# Reading a minibinder interface on endoribonuclease L-PSP

One phenylalanine stands out at this site on endoribonuclease L-PSP from Novacetimonas. It projects from a target helix, and the first helix of an 87-residue minibinder leans against its ring. The structures and binding outcomes here all come from computational prediction, and none has been measured in the lab.

Target sequence: MEKLTRPNAEIHIRHLTGRNPGNGEFAPSLVAQLRLALAQGASELEQHGYSLRDVTRIIFTLSGTEGFSACFSTLNELFGQSCPATTLRLVKSGRHQEELVELDLLVTPKS

Starting binder: SNYIFNLKFYKRDGIPVGVLKITMKASVANSWLELTLDVLKEIGADKNPIILVEKKDGLATITVVRALEDGEEVIRSLASILKEKLN

Structure prediction before any mutation:
């Protein structure tokens, strides 16, 4: 039984963070952390033959609501055509003091 | 008005669950989400809710779920305050 290399299974990329890959430090703002986490997520999706526009759900884990609206323009830029579902999990604290956001990206095959 | 509120209350495994579902035009969903988050912070209920945002056919739905003992009280307060702020 031969299968094509293209996946049709659900992909769940977990625990994307806003750490700079060069030095491991968290970026100084929520928007900057979001951009780094999404760049890492896009790289991981590419290894599976997907791109950000294939994402069907974004799960945000946020330690507070302050500043989240500053992310809207970035999200519209990257996802405005695909319009993934969004889940916000509001938690008491992040895993680190400097961690403002953590992302999961979900690709659910259509059909 | 340009929006629809739907409130639902039930129990799951003995735990009260409050749900507010707001439907609006997709073009204003971000403004509604920002306002919803601000009100949740204002009433001290910005921890432990789950918020879902879904868009389809030009509409958006924001769903706020609170599965805690105060779930009905929080969801009713959220809905009331949101209605006041929108005139």
């Amino acid at each position: 039984m031969e299968k094509l290399t293209r996946p049709n299974a659900e992909i769940h990329i977990r625990h994307l963070t806003g750490r700079n890959p060069g030095n491991g430090e968290f970026a100084p703002s929520l928007v900057a952390q979001l951009r780094l986490a999404l760049a890492q997520g896009a790289s991981e999706l590419e290894q599976h033959g997907y791109s950000l526009r294939d994402v069907t759900r974004i799960i945000f884990t946020l330690s507070g609501t302050e500043g989240f609206s500053a992310c809207f323009s970035t999200l519209n830029e990257l996802f405005g055509q695909s319009c993934p579902a969004t889940t916000l999990r509001l938690v008491k604290s992040g895993r680190h003091q400097e961690e403002l956001v953590e992302l999961d990206l979900l690709v659910t095959p259509k059909s | 008005s340009n929006y629809i509120f739907n409130l639902k209350f039930y129990k799951r495994d003995g735990i009260p669950v409050g749900v507010l579902k707001i439907t609006m035009k997709a073009s204003v969903a971000n403004s509604w989400l920002e306002l919803t988050l601000d009100v949740l912070k204002e009433i001290g209920a910005d921890k432990n809710p789950i918020i879902l945002v879904e868009k389809k056919d030009g509409l958006a739905t924001i769903t706020v779920v609170r599965a805690l003992e105060d779930g009905e009280e929080v969801i009713r307060s959220l809905a009331s305050i949101l209605k006041e702020k929108l005139n």

On binder helix 1, Asn30, Leu33 and Glu34 gather around that residue, target Phe72. Farther along, binder Leu37 lies against a mostly nonpolar patch, and binder Lys41 forms a salt bridge with target Glu66. A binder loop brings Lys47 to the backbone of target Ser63 and Val91. Binder strand 3 then pairs with the target strand carrying Thr86, Leu88 and Leu90.

Each step makes one substitution in the best design so far and is judged against that design.

## Step 1: Glu54Arg

Binder Glu54, on strand 3, forms a salt bridge with target Arg57, and arginine reverses its charge. Under Glu54Arg, predicted affinity hardly moves, so the starting design stays. The new arginine rests against target Ala85, with its positive charge near Arg57. The salt bridge may be worth little, or the added packing may offset its loss.

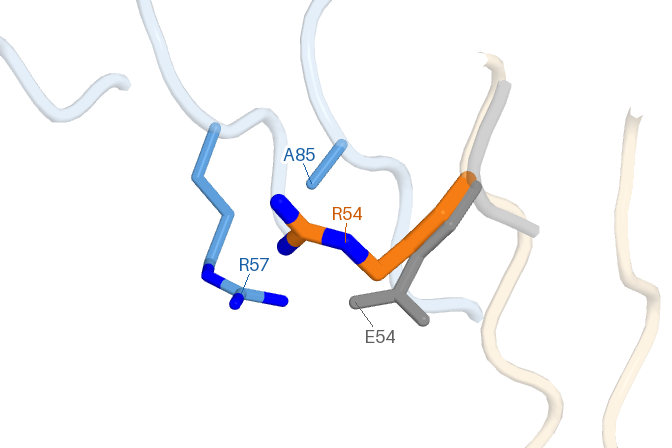
Glu54Arg, with the old side chain in gray, the new one in orange, and target Arg57 and Ala85 in blue. Dashes in these pictures mark polar contacts in a single prediction; the description keeps to bonds found in a majority of the models.

## Step 2: Glu34His

On helix 1, binder Glu34 lies against target Ser69 and Phe72. The Glu34His variant is predicted to bind far worse and is dropped. The binder can no longer be placed reliably, which leaves no new contacts to interpret. A rigid, polar ring may fit this spot less easily than a flexible chain.

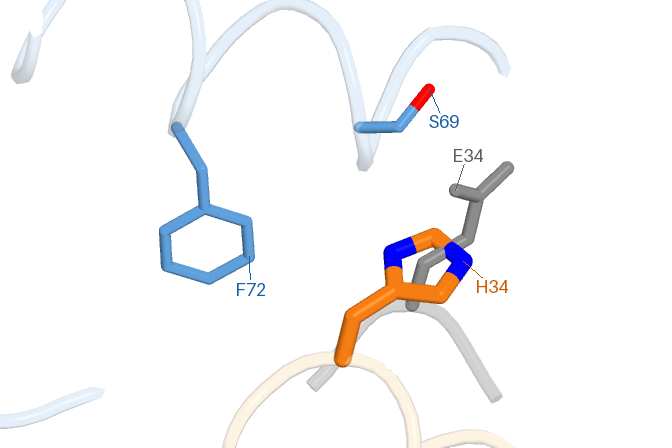
Glu34His beside target Ser69 and Phe72.

## Step 3: Ile51Tyr

Binder Ile51 sits in the middle of the strand pairing, its backbone hydrogen bonded to that of target Leu88. Following Ile51Tyr, computed affinity falls sharply relative to the best design so far, and isoleucine stays. The modelled complex is too uncertain to read. Plausibly, a β-branched side chain supports the strand here, while a long aromatic one is hard to accommodate.

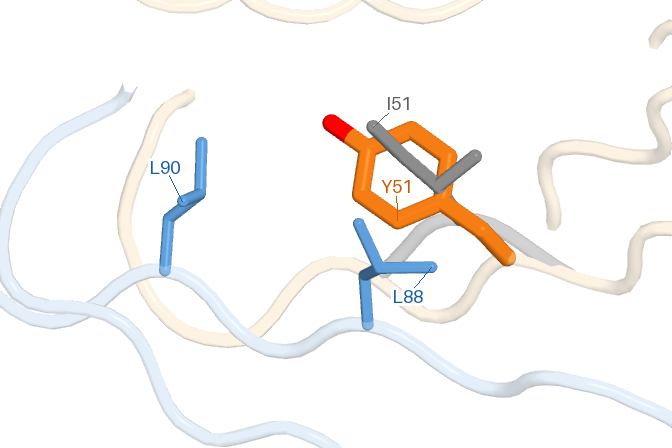
Ile51Tyr with target Leu88 and Leu90.

## Step 4: Asn48Asp

Binder Asn48, on strand 3, makes a main-chain hydrogen bond with target Leu90. Asn48Asp leaves the predicted stability of the complex about where it was and is not kept. Aspartate preserves that bond, although neighboring binder Lys47 loses its bonds to the backbone of target Ser63 and Val91. The intact strand pairing probably matters more than those loop contacts.

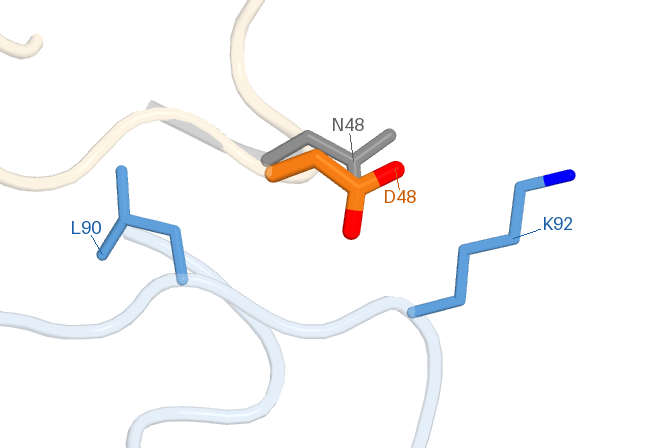
Asn48Asp near target Leu90 and Lys92.

## Step 5: Leu52Asn

Binder Leu52, also on strand 3, only grazes target Arg57, Thr86 and Thr87. Under Leu52Asn, predicted affinity moves upward, and this becomes the best design so far.

Asparagine hydrogen bonds to target Arg57 and Thr87 and nestles against the threonine. Target Leu90 also gains a backbone bond with binder Pro49 and contact with binder Ile51. A smaller side chain may let the strands settle together, so the benefit need not come from asparagine's own hydrogen bonds.

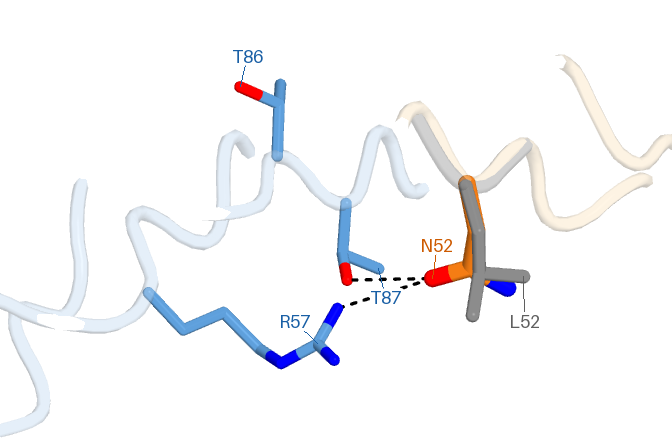
Leu52Asn with target Arg57, Thr86 and Thr87.

## Step 6: Glu34Pro

In the design carrying Asn52, binder Glu34 touches target Ser69 and hydrogen bonds to it. The Glu34Pro variant is expected to bind much more weakly and is set aside. No dependable arrangement of the two proteins emerges. Proline lacks the backbone NH that a helix uses for hydrogen bonding, so it probably distorts helix 1 where it meets the target.

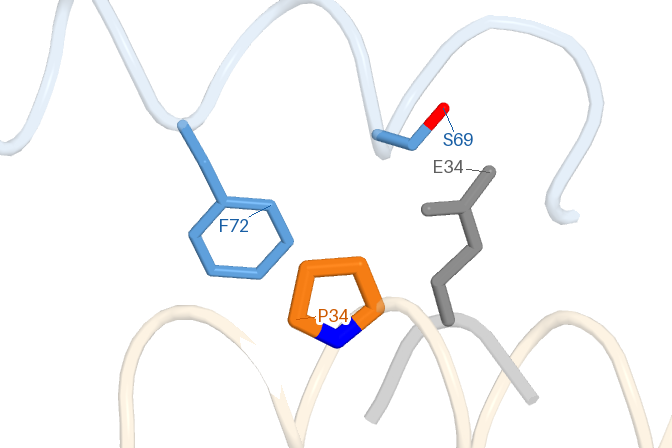
Glu34Pro next to target Ser69 and Phe72.

## Step 7: Ile51His

Binder Ile51 now touches target Leu90 as well as pairing with the backbone of target Leu88. After Ile51His, modelled affinity drops far below that of the best design so far, so Ile51 remains. The binder's position becomes uncertain. Histidine is smaller than tyrosine, which suggests that a flat ring, added polarity or lost β-branching matters beyond bulk alone.

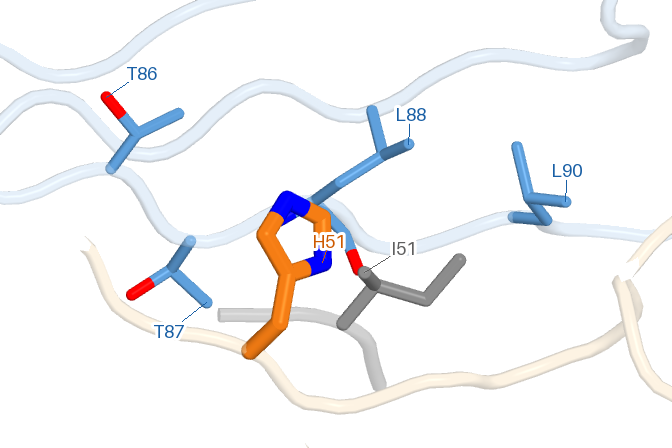
Ile51His alongside target Thr86, Thr87, Leu88 and Leu90.

## Step 8: Asn52Lys

Lysine replaces binder Asn52, the hydrogen bonding partner of target Arg57 and Thr87. The predicted outcome of Asn52Lys is a less stable complex, and asparagine is retained. Lysine makes only glancing contact with target Thr86 and Thr87, and binder Lys47 loses its bond to the backbone of target Ser63. A long, positive side chain is likely a poor neighbor for the target's arginine.

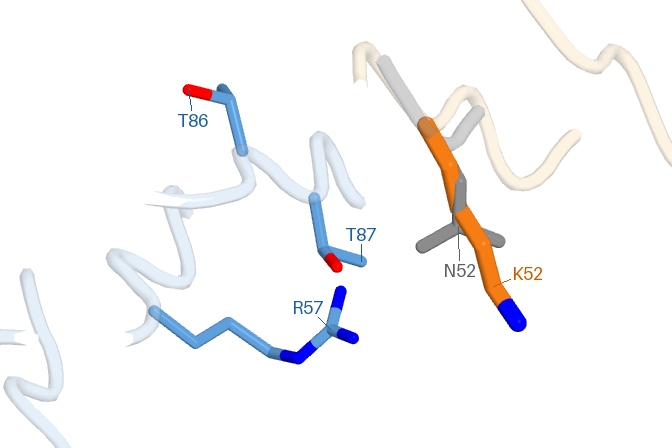
Asn52Lys with target Arg57, Thr86 and Thr87.

## Step 9: Leu37Gln

From helix 1, binder Leu37 reaches target Thr65, Phe68 and Leu88. Under Leu37Gln, computed affinity moves steeply downward, and the substitution is discarded. The prediction offers no trustworthy geometry for the glutamine. The likely trouble is that an amide gives up hydrogen bonds to water when buried, and this largely hydrophobic patch offers little in return.

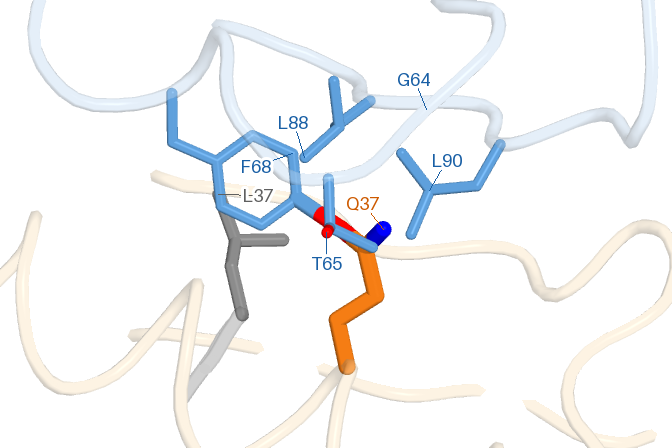
Leu37Gln among target Gly64, Thr65, Phe68, Leu88 and Leu90.

## Step 10: Ile51Phe

Phenylalanine puts a nonpolar ring in place of binder Ile51, which pairs with target Leu88 and leans on target Leu90. The Ile51Phe variant is predicted to bind far worse and is not carried forward. Again the binder has no well-defined placement. Polarity alone cannot explain the losses at this position, so side-chain shape is the more plausible common cause.

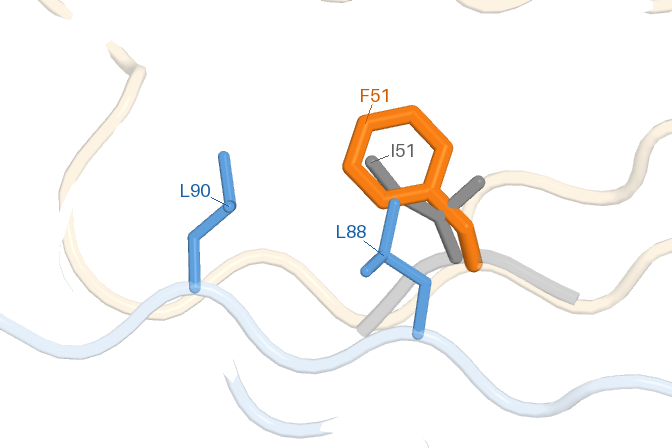
Ile51Phe beside target Leu88 and Leu90.

## Step 11: Glu34Leu

Leucine removes the charge of binder Glu34, along with its ability to hydrogen bond to target Ser69. Following Glu34Leu, predicted affinity increases, and Leu34 joins Asn52 in the best design so far.

The leucine lies against target Ser69 and Phe72. Nearby, binder Leu33 picks up target Leu88, while binder Leu37 loses touch with target Phe68. Leucine probably suits the spot because it offers nonpolar surface to the Phe72 ring and favors a helix more than histidine or proline does.

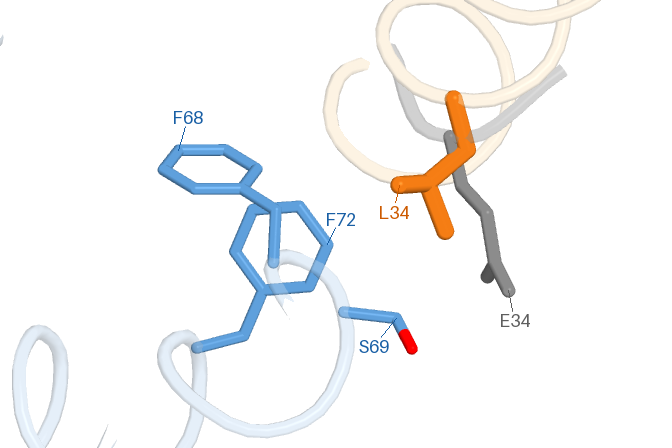
Glu34Leu with target Phe68, Ser69 and Phe72.

## Step 12: Asn52Val

Binder Asn52 still hydrogen bonds to target Arg57 and Thr87, and valine is a nonpolar residue of similar size. Asn52Val leaves the modelled complex about as stable as before, so Asn52 stays. Valine merely brushes target Arg57, Thr86 and Thr87. The side-chain hydrogen bonds therefore look dispensable: compactness may be what counts, or valine's preference for strands may compensate.

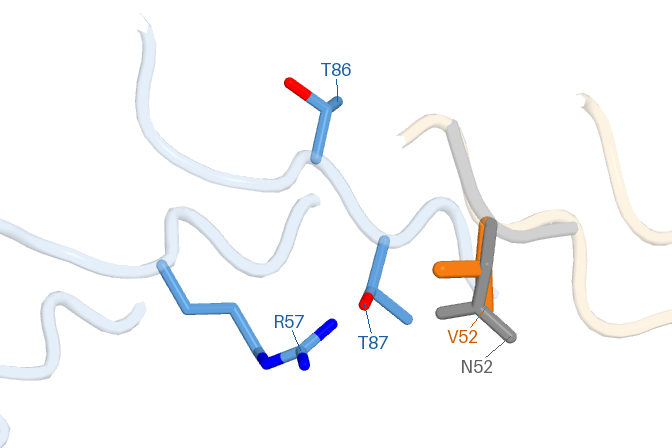
Asn52Val near target Arg57, Thr86 and Thr87.

## Step 13: Asp46Ser

Binder Asp46 lies in the loop before strand 3, in marginal contact with target Leu90. Under Asp46Ser, expected affinity is essentially unchanged, and the substitution is not adopted. Serine has equally little contact with Leu90, which suggests that this position is too peripheral for its charge to matter much.

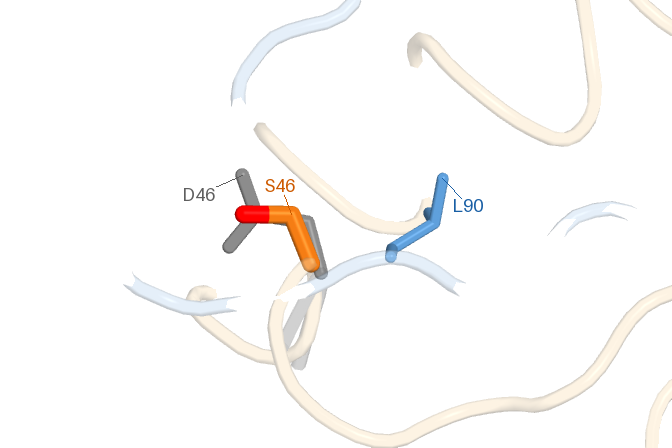
Asp46Ser with target Leu90.

## Step 14: Ile51Phe

This time phenylalanine enters the design carrying Leu34, where binder Ile51 still bonds to the backbone of target Leu88 and touches target Leu90. The Ile51Phe variant is predicted to bind much worse, and isoleucine stays.

Here there is a structure to inspect. Phe51 keeps the backbone bond and contacts both target leucines, but binder Leu37 loses its contact with target Leu88. The ring may be gaining its own contacts at the expense of the helix's packing, which could also apply to tyrosine and histidine.

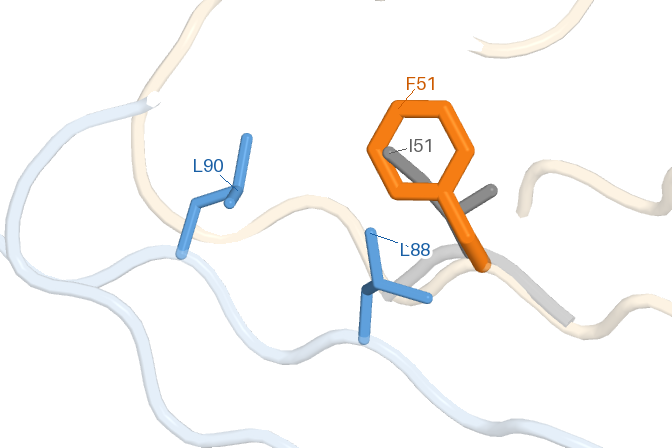
Ile51Phe shown with target Leu88 and Leu90.

## Step 15: Pro49Val

In the current design, binder Pro49 on strand 3 simply rests against target Leu90. With Pro49Val, computed affinity rises, making this the best design so far.

Valine keeps the packing and makes a backbone hydrogen bond with Leu90. Binder Leu37 regains target Phe68, while binder Ile51 no longer touches Leu90. Valine has a free backbone NH and readily adopts an extended conformation, so it probably allows more regular strand pairing than proline.

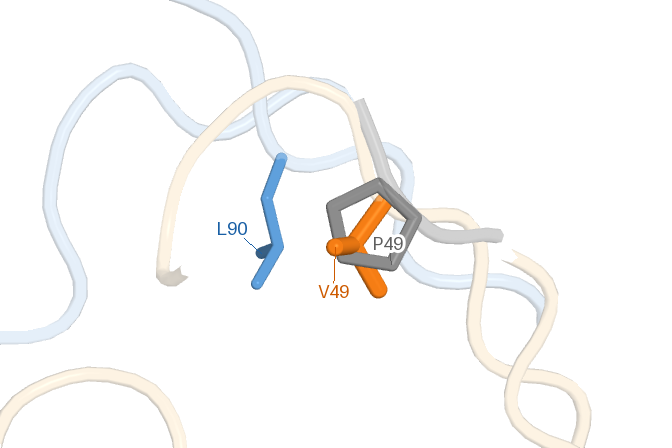
Pro49Val next to target Leu90.

## Step 16: Asn30Asp

Binder Asn30 meets target Phe72 from helix 1, and aspartate adds a charge with little change in shape. Asn30Asp has no clear effect on the predicted stability of the complex, so asparagine remains. Aspartate still touches Phe72, though binder Leu37 slips away from target Phe68. The similar outline of the two side chains may be enough to explain the tolerance.

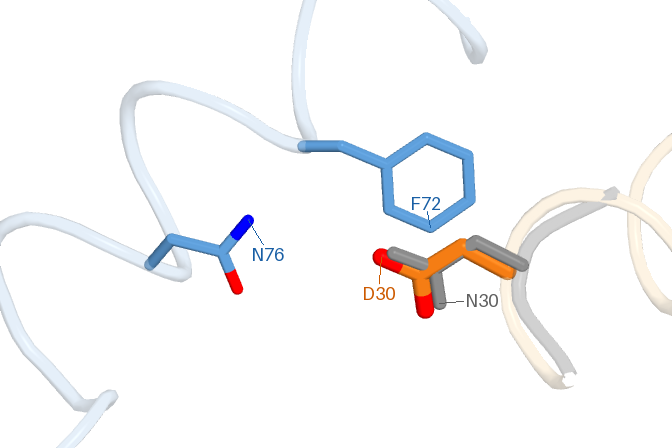
Asn30Asp with target Phe72 and Asn76.

## Step 17: Asn48Leu

Leucine brings a hydrophobic side chain to binder position 48, where asparagine pairs through its backbone with target Leu90. Under Asn48Leu, modelled affinity holds roughly steady, and the best design so far is unchanged. The same backbone bond persists. As with aspartate, the position seems to contribute mainly through its main chain.

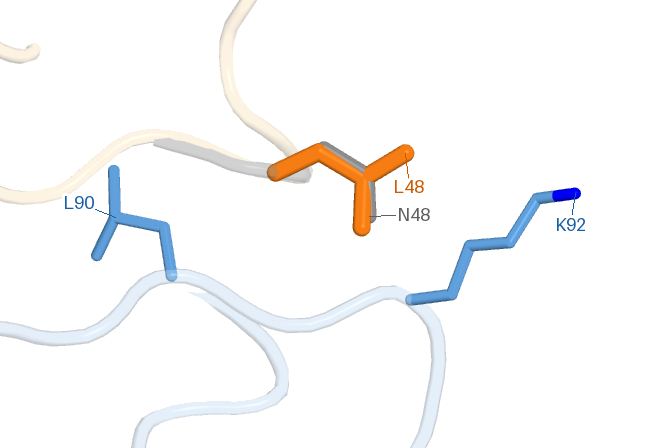
Asn48Leu beside target Leu90 and Lys92.

## Step 18: Glu54Met

Uncharged methionine replaces binder Glu54, the salt bridge partner of target Arg57. The Glu54Met variant is predicted to bind about as well, and glutamate is kept. Methionine only skims target Arg57 and Ala85. Since both removing and reversing the charge are tolerated, the salt bridge probably contributes little.

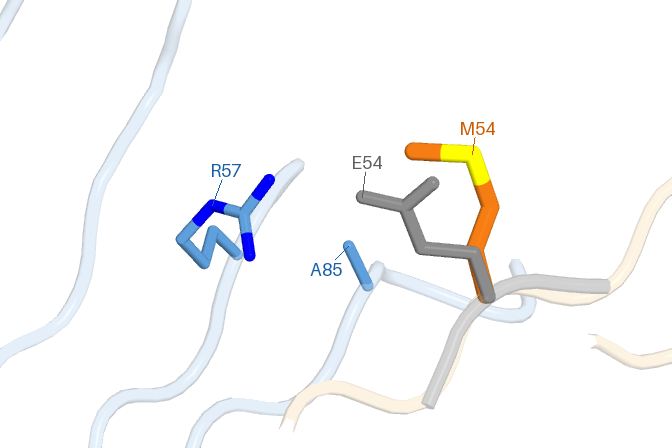
Glu54Met near target Arg57 and Ala85.

## What this target wants from a binder

The best design overall is Glu34Leu/Pro49Val/Leu52Asn. It is predicted to bind far better than the start, and its interface is modelled with confidence.

Final binder: SNYIFNLKFYKRDGIPVGVLKITMKASVANSWLLLTLDVLKEIGADKNVIINVEKKDGLATITVVRALEDGEEVIRSLASILKEKLN

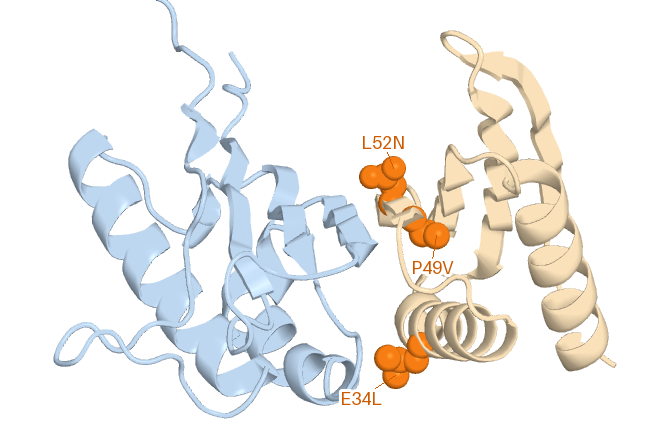
The whole final complex, with the target in pale blue, the binder in pale orange and the side chains that differ from the start as orange spheres.

The predictions favor a binder helix with an aliphatic face. Binder Leu33 and Leu34 cover target Phe72, while binder Leu37 sits against target Thr65, Phe68, Leu88 and Leu90. Leucine is the best residue tried at both 34 and 37. Avoid histidine or proline at 34 and glutamine at 37.

Beside that helix, they favor a strand that pairs with the backbone of target Thr86, Leu88 and Leu90 through binder positions 48, 49, 51 and 53. The preferred side chains are β-branched at 49 and 51, valine and isoleucine respectively, and every aromatic residue tried at 51 carries a large predicted penalty. Binder position 52, facing target Arg57 and Thr87, does best with something compact, such as asparagine or valine, and less well with leucine or lysine.

Binder positions 30, 46, 48 and 54 tolerate the substitutions tried. Binder Leu33, Lys47 and Val53 contact the target but are never varied, so their preferences remain open. Overall, predicted binding depends more on well-fitted hydrophobic packing and strand pairing than on matching the charge of target Arg57.